User: The target is a DUF2007 domain-containing protein from Pelomicrobium, possibly just one domain of it: MCPEYVELYRPIDVQELALIKLHLDARGIRFYVANENFGSLLPGTALGGMQLMVDRRDAARCAEILRDELGIQTPWQP

The starting antibody Fv is: VH: EVQLVESGGGLVQPGGSLRLSCAASGYTYSIRSMNWVRQAPGKGLEWMGWIHSYDNAIIYADSVKGRFTFSLDTSKSTAYLQMNSLRAEDTAVYYCARTGPYATLAYWGQGTLVTVSS VL: DIQMTQSPSSLSASVGDRVTITCKASQNILLGLAWYQQKPGKAPKALIYSASRLQSGVPYRFSGSGSGTDFTLTISSLQPEDFATYYCQQLGSLPFTFGQGTKVEIK

Folding the sequences together gives this model.
Amino acid sequence: MCPEYVELYRPIDVQELALIKLHLDARGIRFYVANENFGSLLPGTALGGMQLMVDRRDAARCAEILRDELGIQTPWQP
Amino acid sequence: EVQLVESGGGLVQPGGSLRLSCAASGYTYSIRSMNWVRQAPGKGLEWMGWIHSYDNAIIYADSVKGRFTFSLDTSKSTAYLQMNSLRAEDTAVYYCARTGPYATLAYWGQGTLVTVSS
Amino acid sequence: DIQMTQSPSSLSASVGDRVTITCKASQNILLGLAWYQQKPGKAPKALIYSASRLQSGVPYRFSGSGSGTDFTLTISSLQPEDFATYYCQQLGSLPFTFGQGTKVEIK
Repeated sequence: MCPEYVELYRPIDVQELALIKLHLDARGIRFYVANENFGSLLPGTALGGMQLMVDRRDAARCAEILRDELGIQTPWQP
Repeated sequence: EVQLVESGGGLVQPGGSLRLSCAASGYTYSIRSMNWVRQAPGKGLEWMGWIHSYDNAIIYADSVKGRFTFSLDTSKSTAYLQMNSLRAEDTAVYYCARTGPYATLAYWGQGTLVTVSS
Repeated sequence: DIQMTQSPSSLSASVGDRVTITCKASQNILLGLAWYQQKPGKAPKALIYSASRLQSGVPYRFSGSGSGTDFTLTISSLQPEDFATYYCQQLGSLPFTFGQGTKVEIK
């Protein structure tokens, strides 16, 4: 079944992203981060930040992990 | 207001077992995670690990792996620490803690003392 | 495991002094460092998250700095209530290890 990726959260900085990756990787949850590498190519620009993308089927689970383990409130709603 | 309350500490002989409880209150949702930290008398803090019950993601520090078990009853918002094969070096105050910003432990219980002695 | 080494192990200071505590990680942890204060008989209290950000309700005389492997907690003007033991904790890699602590005592 093909995943349908949705934007769950926009990490504030690289440390927050590193923690998110650590916690999602510990569970084998598929994700990718849009614009992760473009930040290094366009430093200091007003371009959009990184976007945490997860499978829609995992979004509620990921939102709870981020809330409970990292103190992150996500804007995502089902 | 958020509160964490540990209980179940006491005196136990080497090789014995003990179960600690950590009851959480003041949340508007059922908690699904807990960290455990211990501190031997006059010593520093030792992170023992965490549990997230949603997907049974449990991490133990090497010092306790295989002897201690974390569990969590979400319906009671209570975490448990089962300690088996206790040793004198397990004598410590045991804290439960929950994360705040950037996984920093922002909420702590008062601690419960476990003494392992003949 | 990442080892966290605090310096000094203890220090004596007077009210009003500037106090600096350092913490070194055995590996790069980016900004994944927290500072805690613990008074005798009490649970630790979070002071600083993400190396330099003040936890809610913490006085501005506390500040944190550093990245990578070298981190510093500074108390700009020590107050009577600041005599305590201070711990760093790394949050860059599991397991999330603490430093051994720095005791700040009244001179």

Where does it sit?

Expert: On a mostly helical surface. One side offers Asp13 in a loop, then Gln15, Leu19, Leu22, His23, Ala26 and Arg27. The other is rich in charge, with Arg61, Glu64, Asp68 and Glu69. All structures and binding effects here are model predictions, with no experiment behind them.

Antibody residues carry H: for the heavy chain or L: for the light, numbered sequentially along each. Target residues have no prefix. Each variant is compared with the baseline, the best design up to that point.

User: H:His52 lies against Arg27, Ile65 and Glu69, and L:Leu94 against Leu22. What do H:H52Y and L:L94Y do together?

Expert: Predicted binding is essentially unchanged. H:Tyr52 hydrogen-bonds to Glu64 and keeps Ile65, while L:Tyr94 still meets Leu22. However, H:Asp55 loses its salt bridge to Arg27, and H:Trp50 shifts from His23 to Arg27. Gains and losses may cancel, and the starting design remains the baseline.

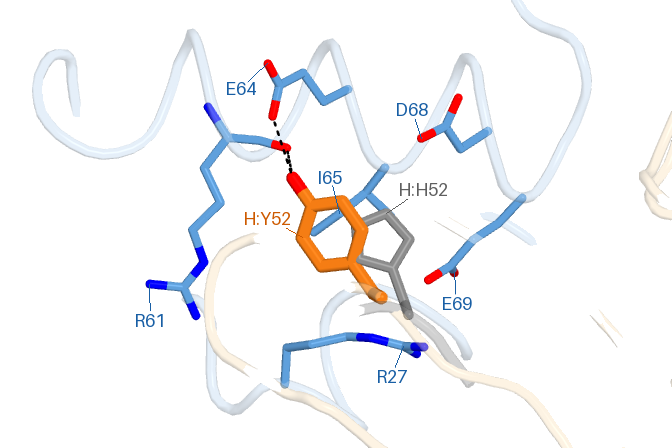
H:H52Y near Arg27, Glu64, Ile65 and Glu69, with the old side chain gray, the new one orange and target residues blue. Throughout, dashed lines are the polar contacts of just the one model drawn; the description keeps to bonds found in a majority of the models.

User: The backbone of L:Gly32, in CDR-L1, hydrogen-bonds to Gln15. How does L:G32H fare?

Expert: It ranks about level and is not kept. The histidine reaches Leu19, but H:Ala103 loses that leucine, and the backbone bonds from L:Gly32 and L:Leu31 to Gln15 disappear. The ring seems only to trade contacts.

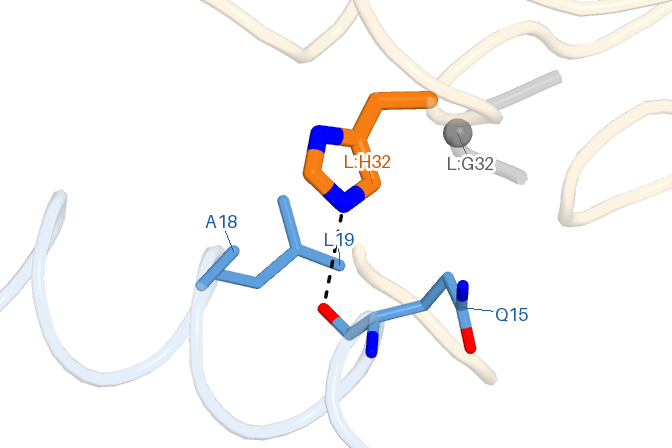
L:G32H beside Gln15, Ala18 and Leu19.

User: In CDR-H3, H:Thr99 hydrogen-bonds to the backbone of Asp68 and Glu69, and H:Ala103 touches Leu19. What about H:T99R with H:A103V?

Expert: Predicted binding is greatly reduced, and no reliable bound structure emerges. Arginine might seem suited to an acidic patch, but it cannot readily copy a short hydroxyl's bonds to backbone. Valine could also crowd Leu19. Either may be responsible, and both are dropped.

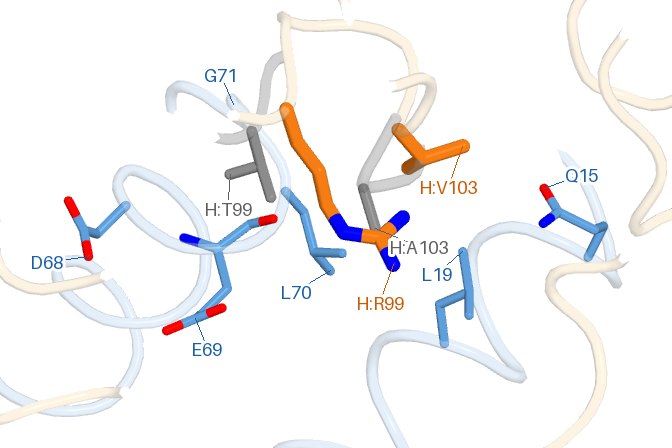
H:T99R and H:A103V with Leu19, Asp68 and Glu69.

User: H:Tyr102 hydrogen-bonds to Asp13, lies along Gln15, Glu16 and Leu19, and makes a backbone bond with Leu70. What if H:Y102G is paired with L:G32S, at the glycine that meets Gln15?

Expert: Predicted affinity holds roughly steady, so the baseline stays. H:Gly102 only grazes Leu19 and Leu70, H:Ala103 loses Leu19, and L:Ser32 hydrogen-bonds to Gln15. Serine may compensate, or the tyrosine may matter less than its contacts suggest.

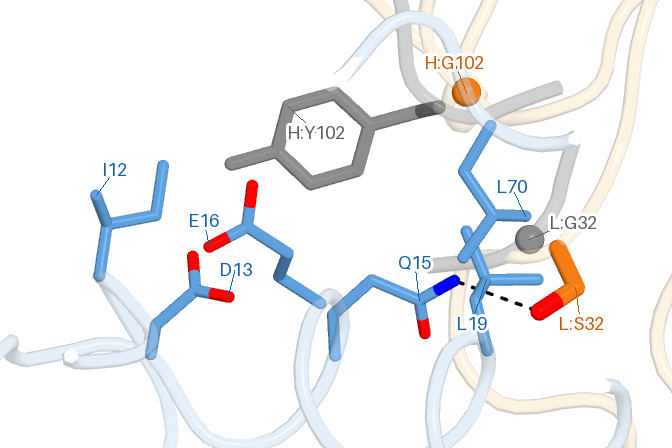
H:Y102G and L:G32S with Asp13, Gln15, Glu16, Leu19 and Leu70.

User: Suppose the same tyrosine takes H:Y102M, alongside L:L31Y. L:Leu31 rests on Gln15 and bonds to it through its backbone.

Expert: That variant ranks lower and is discarded. Its placement is too uncertain to read contacts from. Since glycine was tolerated at H:102 in another pairing, losing the ring is an incomplete explanation. Methionine or the bulkier L:Tyr31 may fit poorly.

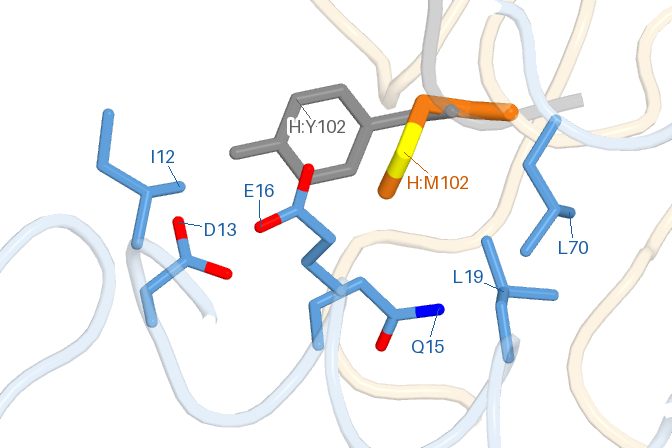
H:Y102M among Asp13, Gln15, Glu16, Leu19 and Leu70.

User: H:Ala57 touches Arg27, and H:Arg98 forms a salt bridge with Asp68. What follows from H:A57W plus H:R98Y?

Expert: Predicted affinity decreases, with no dependable docking, so neither is retained. Tyrosine removes the charge that paired with Asp68, and tryptophan may be too large for its spot. Their effects cannot be separated here.

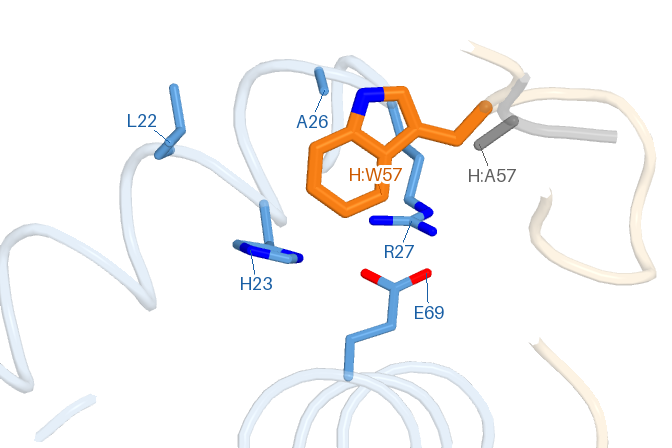
H:A57W laid onto the earlier design's pose, near His23, Ala26 and Arg27.

User: L:Ser50, in CDR-L2, only brushes Gln15. How about L:S50Y?

Expert: Predicted binding is reduced, and the serine stays. The model finds no convincing arrangement of the complex, so the cause is uncertain. There may be too little room for a ring near Gln15.

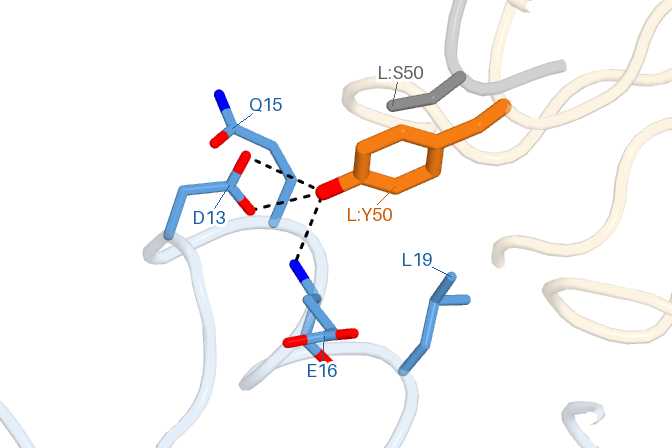
L:S50Y near Asp13, Gln15, Glu16 and Leu19.

User: Back at H:Ala57, the CDR-H2 residue against Arg27, what does H:A57F do alone?

Expert: Predicted affinity increases greatly, and this becomes the baseline. The phenylalanine covers Ala26 as well as Arg27, and H:His52 gains contact with Glu64. A flat ring can lie over alanine's methyl group and arginine's long side chain, probably burying helix surface that H:Ala57 could not reach.

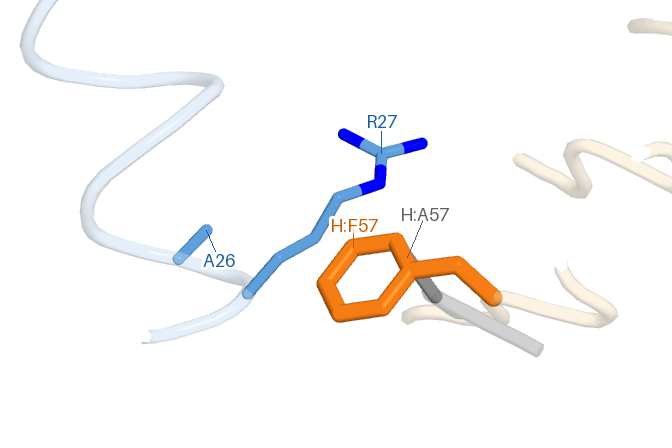
H:A57F against Ala26 and Arg27.

User: L:Leu91, in CDR-L3, makes only glancing contact with Leu19 and Leu22. What is the effect of L:L91S?

Expert: It ranks lower, so leucine is retained. Serine skims the same residues and Gln15, while L:Leu94 settles more closely on Leu22. These small shifts do not explain the decline.

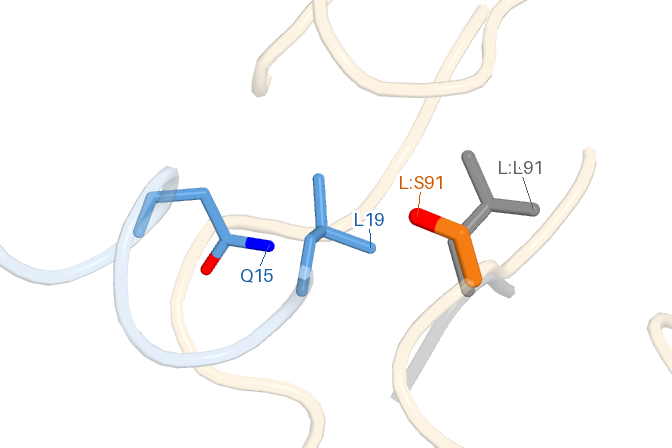
L:L91S near Gln15 and Leu19.

User: H:Phe57 now covers Ala26 and Arg27. What happens with H:F57E?

Expert: Predicted binding is sharply reduced, and phenylalanine stays. Glutamate touches Arg27 without forming a salt bridge and gives up Ala26, while H:His52 loses Glu64. The position appears to reward broad ring contact over an opposite charge, perhaps because H:Asp55 already pairs with that arginine.

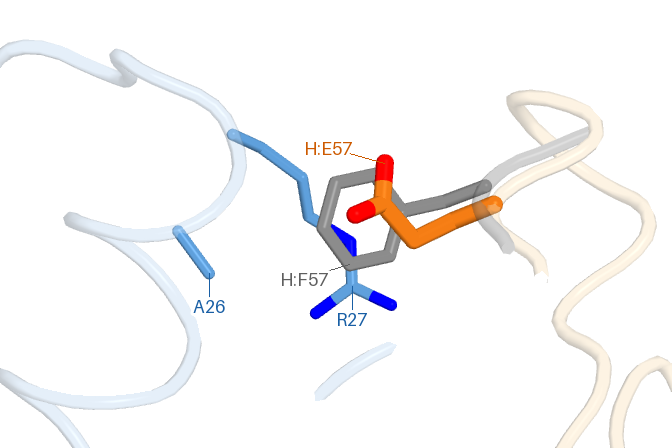
H:F57E beside Ala26 and Arg27.

User: In this baseline, L:Gly92 hardly reaches Leu22, and L:Leu94 sits loosely by Leu22 and Ala26. What about L:G92N with L:L94I?

Expert: Predicted binding is improved, and both join H:Phe57 in the baseline. L:Asn92 hydrogen-bonds to Gln15 and L:Ile94 nestles against Leu22, although H:Ala103 loses Leu19. Amide meeting amide and branched hydrocarbon meeting leucine are both plausible gains, but neither can be credited separately.

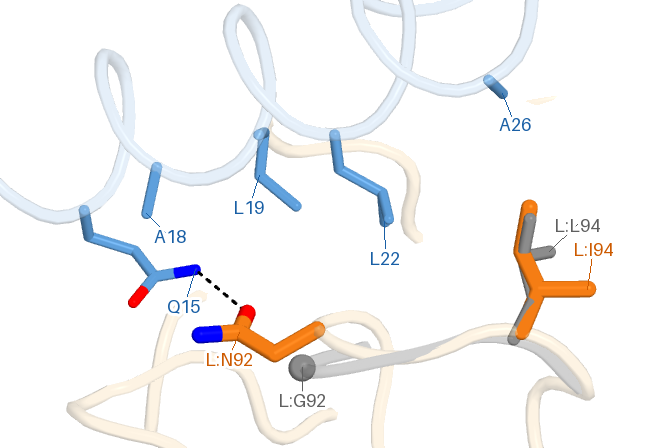
L:G92N and L:L94I with Gln15, Leu19, Leu22 and Ala26.

User: H:Ile58 has no lasting contact with the target, and L:Leu91 still grazes Leu19 and Leu22. How does H:I58T combine with L:L91S?

Expert: Predicted binding is about the same, and neither is adopted. The threonine stays clear of the target, and the serine remains marginal. L:L91S ranked lower earlier, so its cost seems to depend on context, either the altered CDR-L3 or the accompanying threonine.

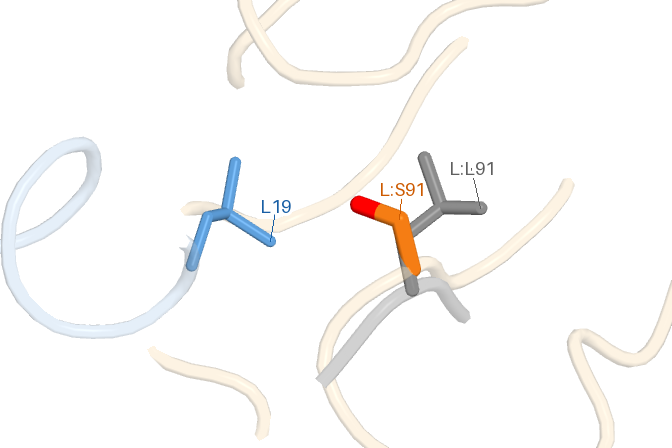
L:L91S near Leu19.

User: L:Gly32 still bonds to Gln15 through its backbone, and L:Ser50 lightly touches that residue. What do L:G32R and L:S50A give?

Expert: A large decrease in predicted affinity, so both are rejected. L:Arg32 lies across Ala18 and Leu19, and L:Ala50 is out of contact. H:Arg32 moves against Glu64, but the hydrogen bonds from L:Asn92 to Gln15 and from H:His52 to Asp68 are lost. Histidine and serine were tolerated at L:32 earlier, so arginine's length and charge on a nonpolar patch may be the trouble. The alanine could also contribute.

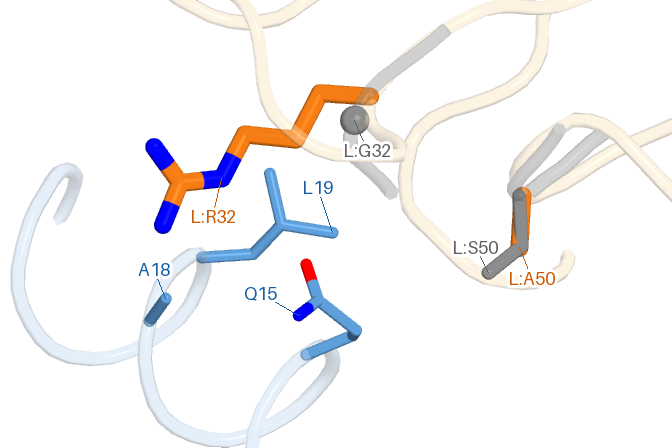
L:G32R and L:S50A with Gln15, Ala18 and Leu19.

User: H:Trp50 contacts His23 and hydrogen-bonds to Glu69, while H:Phe57 covers Ala26 and Arg27. What if they take H:W50Y and H:F57Y?

Expert: The ranking scarcely moves, and the baseline stands. H:Tyr50 keeps contact with Glu69 but loses the hydrogen bond and His23, while H:Arg32 draws closer to Glu64. H:Tyr57 covers the same residues as phenylalanine, consistent with the shared ring being what matters.

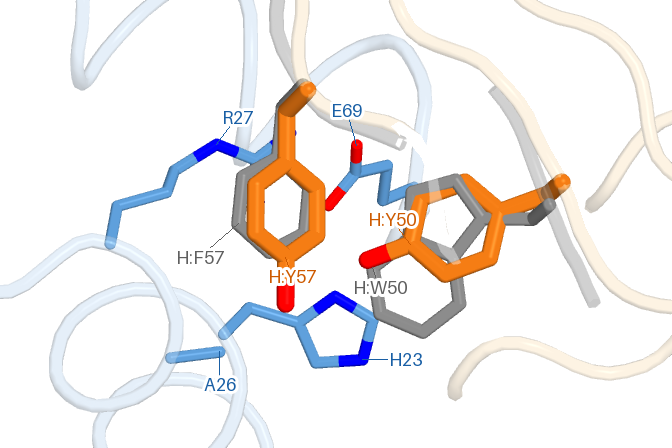
H:W50Y and H:F57Y with His23, Ala26, Arg27 and Glu69.

User: L:Leu30 lies just within reach of Gln15 and Ala18, and L:Ile94 presses on Leu22. How do L:L30N and L:I94V fare?

Expert: The variant ranks far lower and is set aside. L:Asn30 merely skims Gln15, and L:Val94 no longer holds Leu22. L:Gly32 also loses its bond to Gln15, and H:His52 lets go of Asp68. Valine may be too short, since leucine, isoleucine and tyrosine can all reach Leu22, but asparagine might equally unsettle CDR-L1.

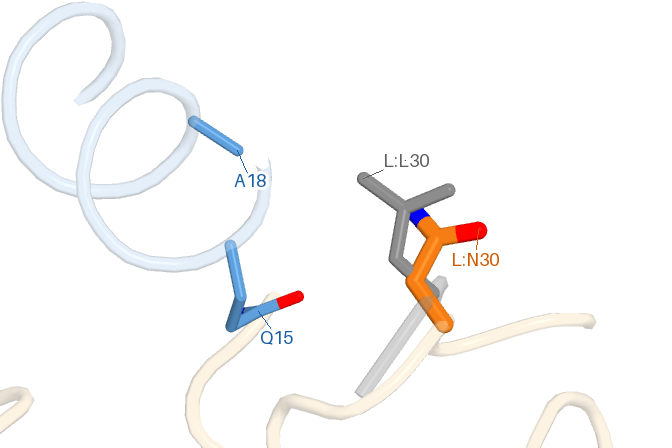
L:L30N beside Gln15 and Ala18.

User: H:Tyr54 lies over Arg61 and Glu64, and L:Asn92 hydrogen-bonds to Gln15. What about H:Y54H with L:N92R?

Expert: Predicted affinity decreases, and the baseline is kept. H:His54 hydrogen-bonds to Glu64 but leaves Arg61. L:Arg92 loses Gln15 and only brushes Ala18 and Leu22. The new bond apparently fails to repay these losses, though each substitution's share is unknown.

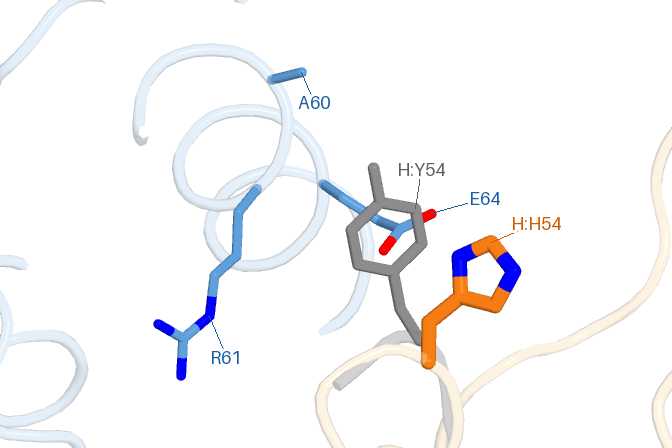
H:Y54H near Ala60, Arg61 and Glu64.

User: Which design comes out best overall?

Expert: The one carrying H:A57F, L:G92N and L:L94I. It ranks far higher than the start, with moderate confidence in its modelled interface.

Its sequence is: VH: EVQLVESGGGLVQPGGSLRLSCAASGYTYSIRSMNWVRQAPGKGLEWMGWIHSYDNFIIYADSVKGRFTFSLDTSKSTAYLQMNSLRAEDTAVYYCARTGPYATLAYWGQGTLVTVSS VL: DIQMTQSPSSLSASVGDRVTITCKASQNILLGLAWYQQKPGKAPKALIYSASRLQSGVPYRFSGSGSGTDFTLTISSLQPEDFATYYCQQLNSIPFTFGQGTKVEIK

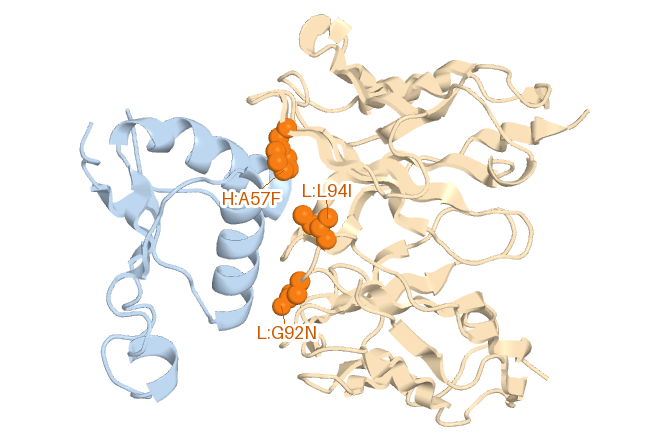
The whole final complex, with the target pale blue, the binder pale orange and side chains that differ from the start as orange spheres.

User: What does this target want from a binder?

Expert: Most clearly, the predictions favor an aromatic ring at H:57 over Ala26 and Arg27: phenylalanine, with tyrosine apparently acceptable. They also favor L:Asn92 and L:Ile94 as a pair, giving Gln15 a neutral hydrogen-bonding partner and Leu22 a hydrophobic one alongside L:Phe96.

The best model retains complementary charges, with H:Asp55 facing Arg27 and Arg61, H:Arg32 facing Glu64, and L:Arg53 facing Asp13, though none was tested directly. H:Trp50, H:His52 and H:Thr99 hydrogen-bond around Asp68 and Glu69, H:Tyr54 covers Arg61 and Glu64, and the backbone of L:Leu31 and L:Gly32 holds Gln15. H:Tyr102 spans Asp13 to Leu19, yet proved replaceable in one pairing.

The predictions argue against glutamate at H:57 and tyrosine at L:50, and serine at L:91 brings no benefit. Paired substitutions give less certain warnings against arginine at H:99, L:32 or L:92, and against shortening L:94 to valine. Overall, they favor covering exposed helix surface while preserving the hydrogen bonds around Gln15, Asp68 and Glu69.